# Reading a nanobody's interface with snail profilin

The target is profilin, an actin-binding protein, from a snail of the group Caenogastropoda. The site is a largely helical surface where hydrophobic side chains lie among acidic and basic ones.

Target sequence: MNGQKSLHPHASPRERSGEAETGGSTSGRTSQWSDYIHVLLDRGHASRCAIYSKRGQQWAASGPDFAVGKKQFRAIMQGFQDAAELRCVGLQLADVSFTLTRLANRNCMMIGRCAATGSGCIIYKCRRCVVIATHEDAVQPGACFSGMEKLGDFLVDRGY

Starting nanobody: QVQLQESGGGLVQAGGSLTLSCAVSGLTEFLVGRGWFRQAPGKEREFVAAIRWYSGSTYYTDSVKGRFTISRDNAKNTVFLQMNSLKPEDTAVYYCAAVYELAESLELSESDVDYWGQGTQVTVSS

Structure prediction before any mutation:
């Protein structure tokens, strides 16, 4: 299977990460947040990826169709505190429902799986942002997990 | 840990061409911006060109547009600067630069740069 090096979709914040609370719209311009999700996308470790502020403002996404609504985002954030409801009702990320299978990395990472398709998701809660990625069934689950762990750790180390 | 190794500098006649290379090694996957600066004798170091590593988007300072091309080889972690139609005013030490963070415009200042190469001399004679 050939790797994908196409230009990334246009969802990105206008401001630096610390200013995501300003509510700025994405204008189709490339941002540093788009650069970071490309680390995962270019290697094929994830098929879709987005970065959000802790309040649910999207800083970057792989495409306009990969959006997590406010209700879904709040459920994810609550799940990091208490996963009981998410374990019951699951994770809805855009057009796919995933079962929450475990929390990892001192409850900073969520791992989900869609049994019907074999696809998975990884969510990493940083200090100031949250990274959300999904991968297809052909991708080794450990590859997406490892890539997300590296990206999340990098962002945390940089103060995000 | 991160090392930038430049090569390809030298002496060339005006109107000639030269290709600079910069291989980047170490923990490189989050160095999302790479580029070139140059410093002519008695002048401040100035930005020349940059590339967004993953998207391939490029940016050039005005004085080199149409003559210089920045490019990359992802597998070798190498950034190139193809310099054509060289002029005596292109004479400078050329420095490879790598950054963890890029602004939207791609134009870099010295303070943006996380890692520098040691520089390679380009001399363009009349």
């Amino acid at each position: 299977m050939n790797g994908q090096k196409s230009l990334h979709p246009h969802a990105s914040p206008r401001e630096r990460s610390g200013e995501a609370e300003t509510g700025g719209s994405t204008s189709g311009r490339t941002s540093q947040w788009s650069d970071y999700i490309h680390v995962l996308l270019d290697r094929g470790h994830a098929s879709r990826c987005a970065i959000y502020s802790k309040r649910g403002q999207q800083w970057a996404a792989s495409g306009p169709d990969f959006a997590v609504g406010k209700k879904q985002f709040r459920a994810i954030m609550q799940g990091f505190q208490d996963a009981a409801e998410l374990r019951c009702v699951g994770l809805q990320l855009a057009d796919v429902s995933f079962t929450l299978t475990r929390l990892a990395n001192r409850n900073c990472m969520m791992i989900g799986r869609c049994a019907a398709t074999g696809s998975g998701c990884i969510i990493y809660k940083c200090r100031r942002c949250v990274v959300i990625a999904t991968h297809e069934d052909a991708v080794q689950p450990g590859a997406c997990f490892s890539g997300m762990e590296k990206l999340g750790d990098f962002l945390v180390d940089r103060g995000y | 840990q991160v090392q930038l190794q430049e090569s390809g500098g030298g002496l060339v006649q005006a109107g000639g061409s030269l290709t600079l290379s910069c291989a980047v090694s170490g923990l490189t996957e989050f160095l999302v911006g790479r580029g070139w600066f140059r410093q002519a004798p008695g002048k401040e170091r100035e930005f020349v060109a940059a590339i967004r590593w993953y998207s391939g988007s490029t940016y050039y300072t005005d004085s080199v547009k149409g003559r210089f091309t920045i490019s990359r080889d992802n597998a070798k972690n190498t950034v190139f600067l193809q310099m054509n139609s060289l002029k005596p005013e292109d004479t400078a030490v050329y420095y490879c630069a790598a950054v963890y963070e890029l602004a939207e415009s791609l134009e870099l200042s010295e303070s943006d740069v996380d890692y520098w190469g040691q520089g390679t001399q380009v001399t363009v004679s009349s």

Every structure and change in binding described here comes from computation, not from measurement. Residues are numbered sequentially along each chain, without an antibody numbering scheme.

At the start, the binder's CDR1 places E29 against target V39 and R43, F30 against V39, K150, L151 and F154, and V32 against D35 and Y36. In CDR2, R52 meets target T30 and D35, while Y54 lies on H38, V39 and D42. In CDR3, Y100 meets target Y36, F154 and R158, E101 pairs with R158, and E104 pairs with R29.

Each mutant is compared with the parent sequence, meaning the best design so far. Mutations always refer to the binder.

## L102F

Is predicted binding to the target worse or better with L102F?

Neither; it is about the same. In CDR3, L102 only grazes target Q32 and D35, and phenylalanine does likewise, so the larger ring seems to find nothing more to grip. The binder moves and its E101 gains a hydrogen bond to target Y160, without evident benefit. The parent sequence stays.

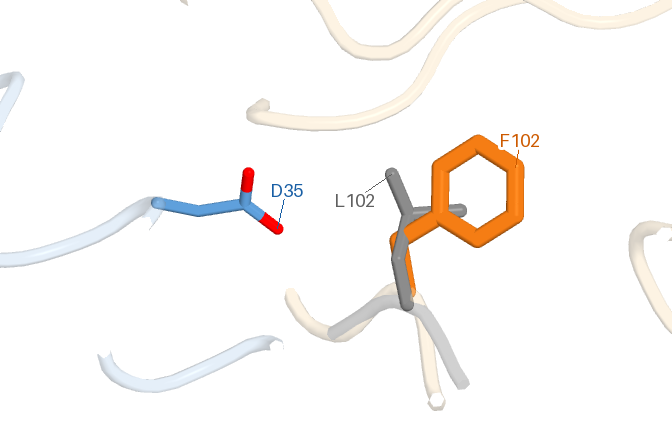
L102F near target D35, with the old binder overlaid on the new pose, the old side chain in gray, the new one in orange and target residues in blue. Only one of the repeated predictions is pictured each time, with dashes for its possible hydrogen bonds; the text follows the consensus of the predictions, so the two can differ.

## Y54W/L102E/D114N

What is the predicted impact of Y54W/L102E/D114N on binding strength?

It decreases sharply, and the mutant is dropped. In the parent sequence, Y54 rests on target H38, V39 and D42, while L102 brushes Q32 and D35 and D114 brushes R158. The mutant cannot be placed reliably. Tryptophan may be too bulky, or glutamate may repel target D35, but neither idea is tested separately.

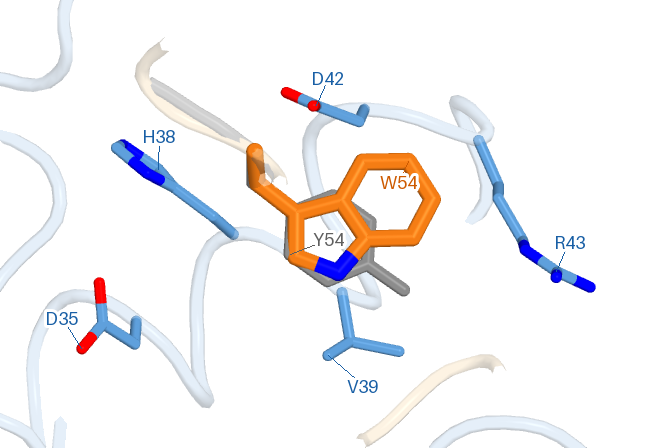
Y54W near target H38, V39 and D42, with the mutant overlaid on the earlier pose.

## E101Q

Up, down, or flat: predicted binding after E101Q?

Flat. E101 in CDR3 forms a salt bridge with target R158. Neutral glutamine gives this up and, in an altered pose, lies against target P13 and Q32, hydrogen bonding to the latter. The new contacts may offset the lost charge pair. The parent sequence is retained.

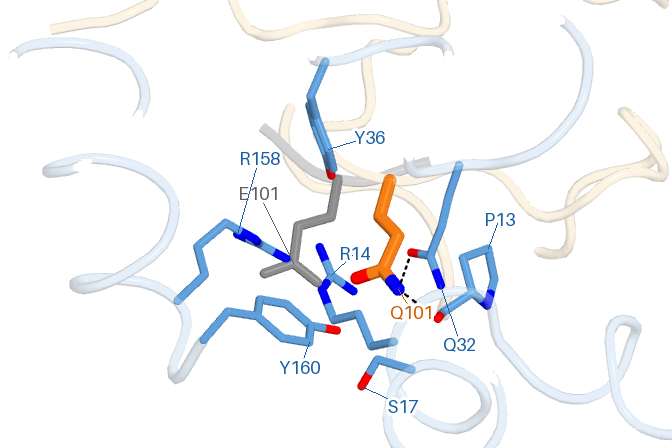
E101Q among target P13, Q32 and R158.

## V32S

How is the computed favourability of binding affected by V32S?

It is essentially unaffected. V32 in CDR1 touches target D35 and Y36, whereas the smaller, polar serine reaches only D35. The binder's Y54 also slides from target V39 and D42 to D35. Valine stays, though its contact with Y36 appears dispensable.

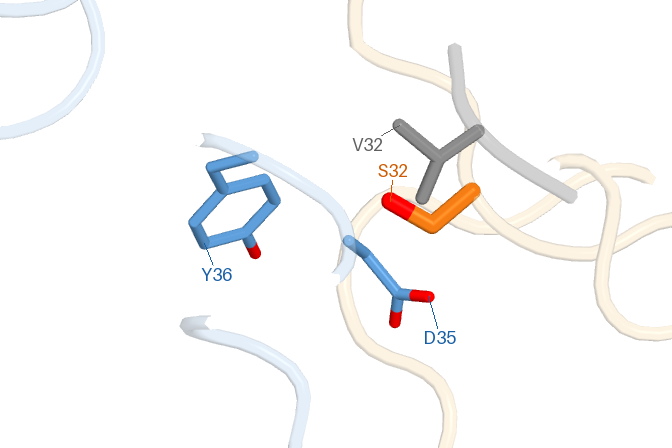
V32S beside target D35 and Y36.

## E101L/L102G/D114N

Is binding expected to be worse or better with E101L/L102G/D114N?

Worse. Leucine at 101 trades the salt bridge with target R158 for packing against L7, Q32, Y36 and Y160. G102 and N114 remain peripheral, and the binder's R52 leaves target T30. Removing both acids near R158 may hurt, as may a more flexible CDR3, but the effects cannot be separated. None of these mutations is kept.

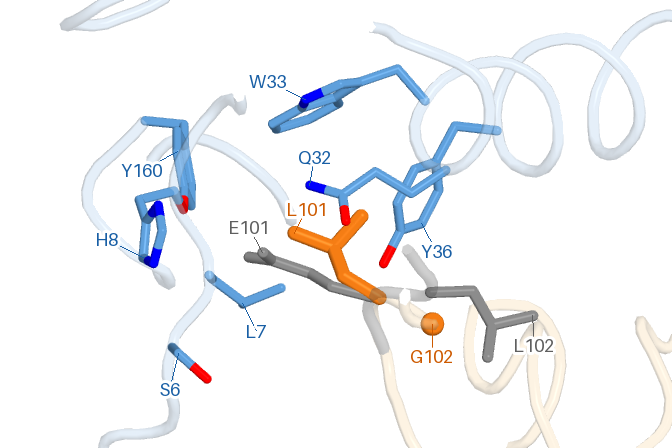
E101L and L102G near target L7, Q32, Y36 and Y160, with the old binder overlaid on the new pose.

## E104Q

Identify the predicted impact of E104Q on binding strength.

There is little impact. E104 in CDR3 loses its salt bridge with target R29, and glutamine settles against E15 instead. As the binder repositions, its R52 hydrogen bonds to the target's T30 backbone, and its D112 and D114 reach target K5. These gains may compensate, and the parent sequence stands.

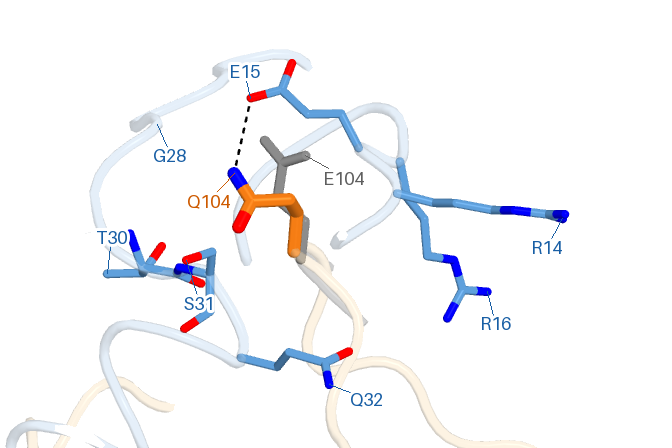
E104Q near target E15, T30 and S31, with the old binder overlaid on the new pose.

## Y54E/L102R/E104Q

Does computed binding go up, go down, or stay flat after Y54E/L102R/E104Q?

Down, so the mutant is set aside. Glutamate at 54 keeps tyrosine's contacts with target H38 and V39 but brings a negative charge close to D42. R102 only skims the target, and Q104 lacks the salt bridge to R29, although binder E29 gains one to K150. Since E104Q alone is tolerated, repulsion at 54 is a plausible but unproven cause.

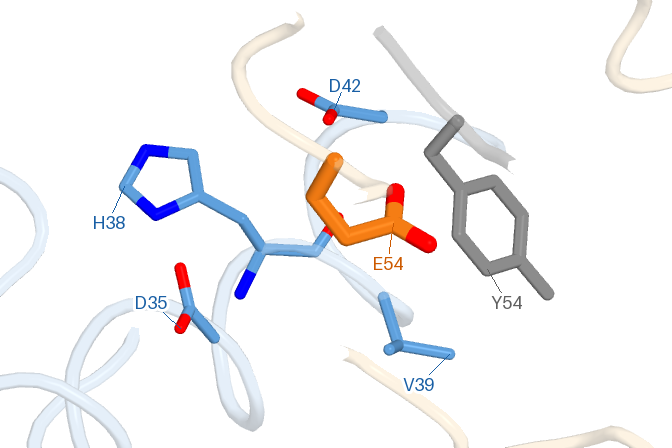
Y54E beside target H38, V39 and D42.

## S55I

How does S55I affect the predicted favourability of binding?

It goes up. S55 in CDR2 has no lasting contact with the target, but isoleucine lies against S34, D35 and H38. Even polar residues offer carbon surfaces, which a branched hydrophobic side chain can probably cover. In the adjusted pose, binder A103 makes a backbone hydrogen bond to target S31 and D114 pairs with R158, while R52 leaves T30. S55I joins the parent sequence.

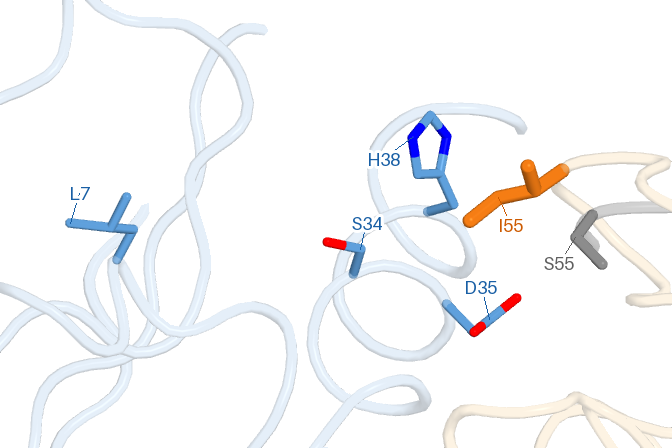
S55I with target S34, D35 and H38.

## V32P

Is modelled binding worse or better with V32P?

Much worse, and valine is kept. Proline touches target D35 and Y36 just as valine does, but the binder shifts, parting its Y54 from target D42 and its D114 from R158. Because serine is tolerated here, the likely problem is the backbone: proline restricts its angles and removes an amide hydrogen, which could distort CDR1.

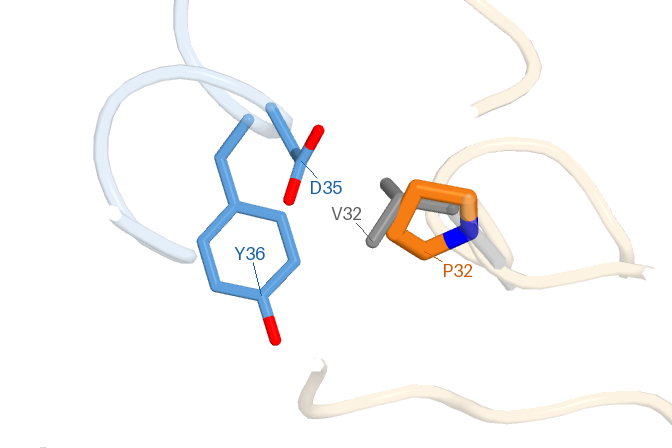
V32P beside target D35 and Y36, with the old binder overlaid on the new pose.

## Y54D

Identify the expected impact of Y54D on the strength of this binder.

Predicted strength falls steeply. Tyrosine covers target H38, V39 and D42, whereas the aspartate mutant has no dependable pose. A short acid probably both sacrifices the ring's packing and meets repulsion from target D35 and D42. This fits the decline of the mutant carrying Y54E. Tyrosine remains.

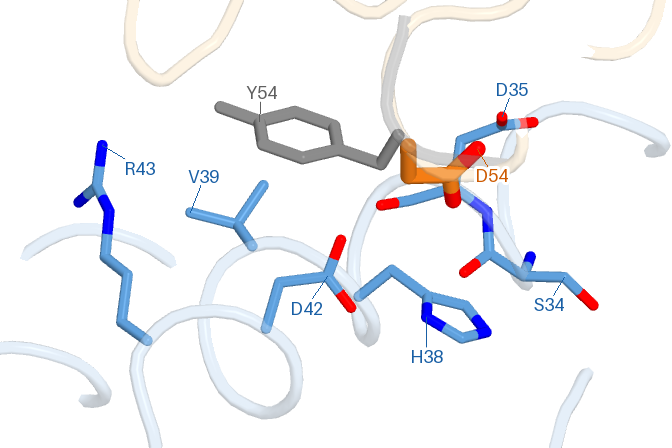
Y54D near target D35, H38, V39 and D42, with the mutant overlaid on the earlier pose.

## A103P

Up, down, or flat: modelled binding after A103P?

Up. A103 in CDR3 has a backbone hydrogen bond to target S31, while proline makes no persistent contact. Binder R52 gains packing against target T30 and D35, but D114 loses its salt bridge with R158. The contacts do not clearly explain the gain; proline may hold this loop in a useful shape. A103P is carried forward alongside S55I.

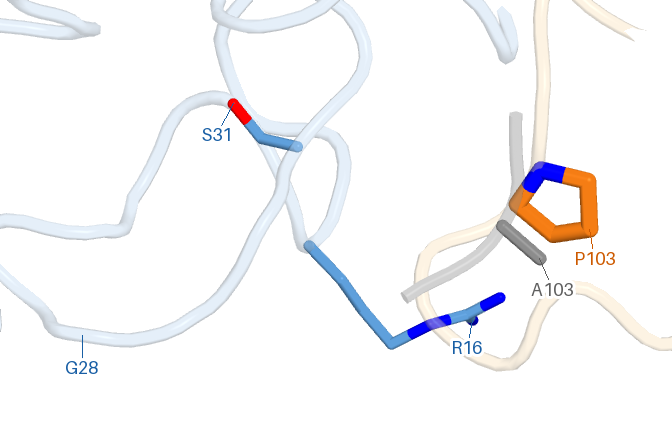
A103P near target R16, G28 and S31.

## Y100G

How is the predicted favourability of binding affected by Y100G?

It goes down greatly. Y100 in CDR3 lies against target F154 and R158, and its backbone hydrogen bonds to Y36. Glycine keeps that bond but loses the packing, and a restored salt bridge from binder D114 to R158 does not make up for it. Side-chain coverage seems important, though glycine may also loosen the loop. The mutation is discarded.

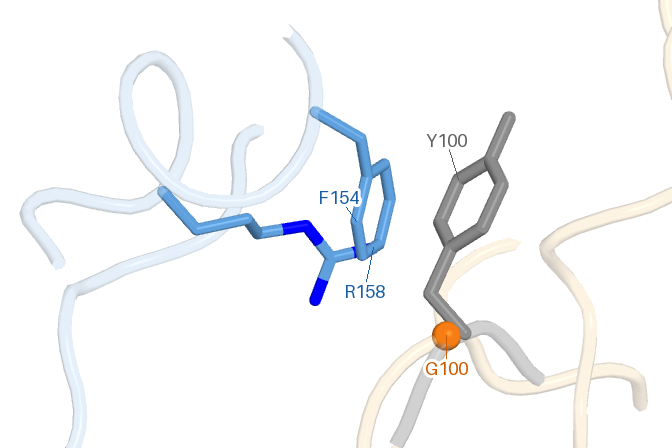
Y100G beside target F154 and R158.

## Y100K

Is predicted binding worse or better with Y100K?

Neither; it barely changes. Lysine loses tyrosine's contact with target R158 but preserves the packing on F154 and the backbone bond to Y36. Binder E101 also gains hydrogen bonds to target Q32 and Y160. Lysine's long carbon chain can apparently stand in for the ring, although the parent sequence keeps Y100.

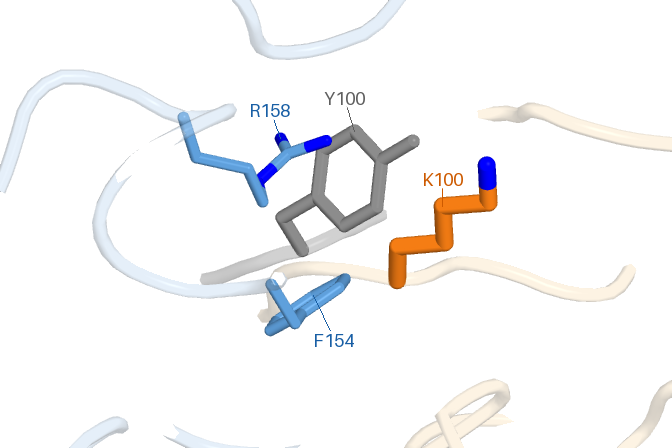
Y100K beside target F154 and R158.

## L106G/E107Y/D112E

What impact is L106G/E107Y/D112E predicted to have on binding strength?

It increases. CDR3 positions 106 and 107 have no stable target contact before or after, and 112 exchanges a backbone hydrogen bond to target K5 for a glancing touch on H10. Elsewhere, binder R52 moves from target T30 to S31, E101 hydrogen bonds to Q32, and E104 bonds to the S31 backbone. The benefit may come from reshaping the loop, with no single mutation identifiable as its source. All three enter the parent sequence.

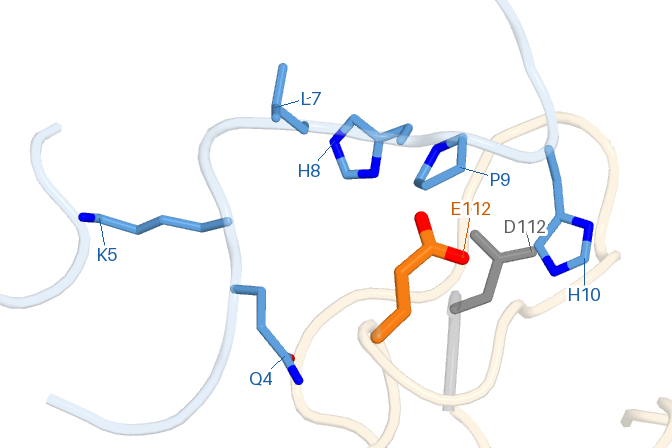
D112E near target K5 and H10.

## R52L/L108Y/V113H

Is computed binding up, down, or flat after R52L/L108Y/V113H?

Far down, and the parent sequence stays. Leucine at 52 still touches target S31 but loses arginine's packing and salt bridge with D35. Positions 108 and 113 remain without steady contacts. Binder Y54 slips from target D42 to D35, E101 loses its bond to Q32, and E104 its packing on R29. The missing salt bridge is the natural suspect, though the other mutations could disturb CDR3.

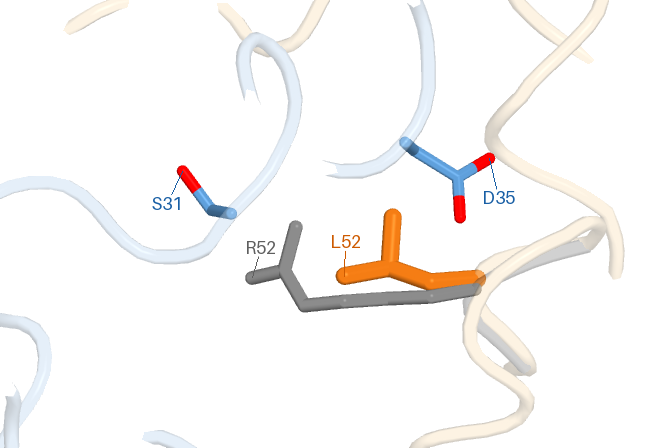
R52L beside target S31 and D35, with the old binder overlaid on the new pose.

## S105L

How does the modelled favourability of binding respond to S105L?

It is largely unaffected. S105 in CDR3 has no consistent partner, while leucine reaches target Q4 as the pose adjusts. A contact so near the target's N-terminus, which may be mobile, seems to be worth little. Serine is retained.

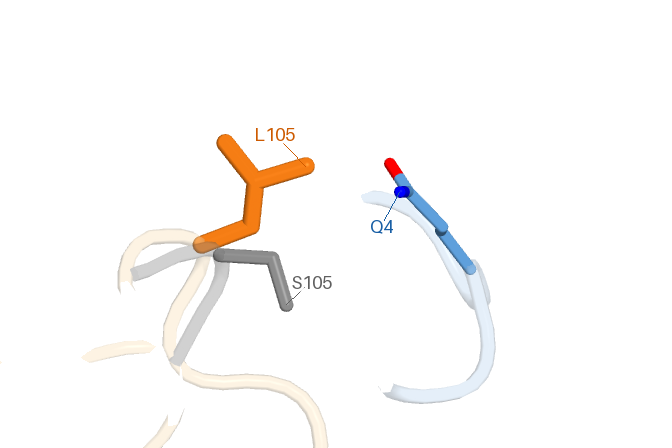
S105L beside target Q4, with the old binder overlaid on the new pose.

## Y100R

Is binding to the target predicted to be worse or better with Y100R?

Neither; it is roughly unchanged. Like tyrosine, arginine rests on target F154 and keeps the backbone bond to Y36. Its positive charge comes near target R158 with no evident net cost. Together with the lysine and glycine mutants, this suggests that reaching F154 matters more than being aromatic. Y100 stays.

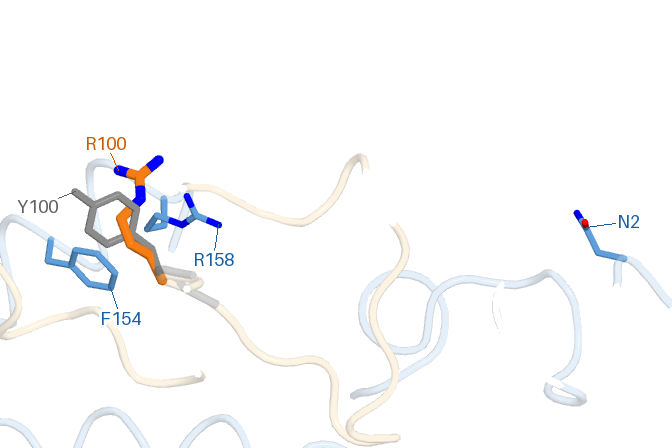
Y100R near target F154 and R158.

## F30L/Y107D/D114W

Identify the computed impact of F30L/Y107D/D114W on binding strength.

It decreases substantially. F30 in CDR1 spans target V39, K150, L151 and F154, but leucine reaches only V39 and F154. D107 newly grazes target R14, W114 finds L7 and P9, and binder E29 trades packing on V39 for a salt bridge with K150. An underfilled hydrophobic patch at 30 is a likely contributor, although the other mutations may share the blame. None is adopted.

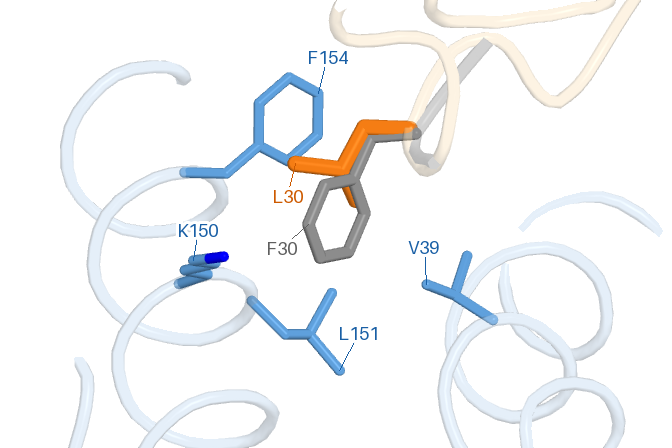
F30L among target V39, K150, L151 and F154, with the old binder overlaid on the new pose.

## What this target wants from a binder

The best design carries S55I/A103P/L106G/E107Y/D112E. Its predicted binding is far better than that of the starting nanobody, and its interface is modelled with confidence.

Final sequence: QVQLQESGGGLVQAGGSLTLSCAVSGLTEFLVGRGWFRQAPGKEREFVAAIRWYIGSTYYTDSVKGRFTISRDNAKNTVFLQMNSLKPEDTAVYYCAAVYELPESGYLSESEVDYWGQGTQVTVSS

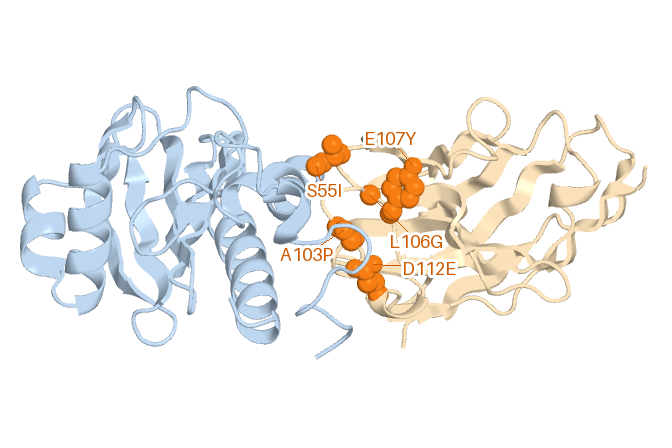
The whole final complex, with the target in pale blue, the binder in pale orange and side chains that differ from the start as orange spheres.

The predictions favour good coverage of the target's helices. Binder I55 adds a branched hydrophobic side chain against target S34, D35 and H38, and Y54 covers H38, V39 and D42. Position 100 appears to need a side chain long enough to reach target F154, whether tyrosine, lysine or arginine. They also favour keeping the aromatic F30 on its hydrophobic patch and the basic R52 opposite target D35, though both are changed only in combination with other mutations.

Around this core, binder E29 pairs with target R43, E101 pairs with R158, and E104 hydrogen bonds along T30, S31 and Q32. E29 is never varied, and glutamine is tolerated at 101 or 104 in the starting design. CDR3 shape also seems to count, since P103 and the group G106, Y107 and E112 improve predicted binding with hardly any direct contact.

The predictions argue against an acid at binder position 54, proline at 32 and glycine at 100, and they give no reward for extra bulk alone at the peripheral positions 102 and 105.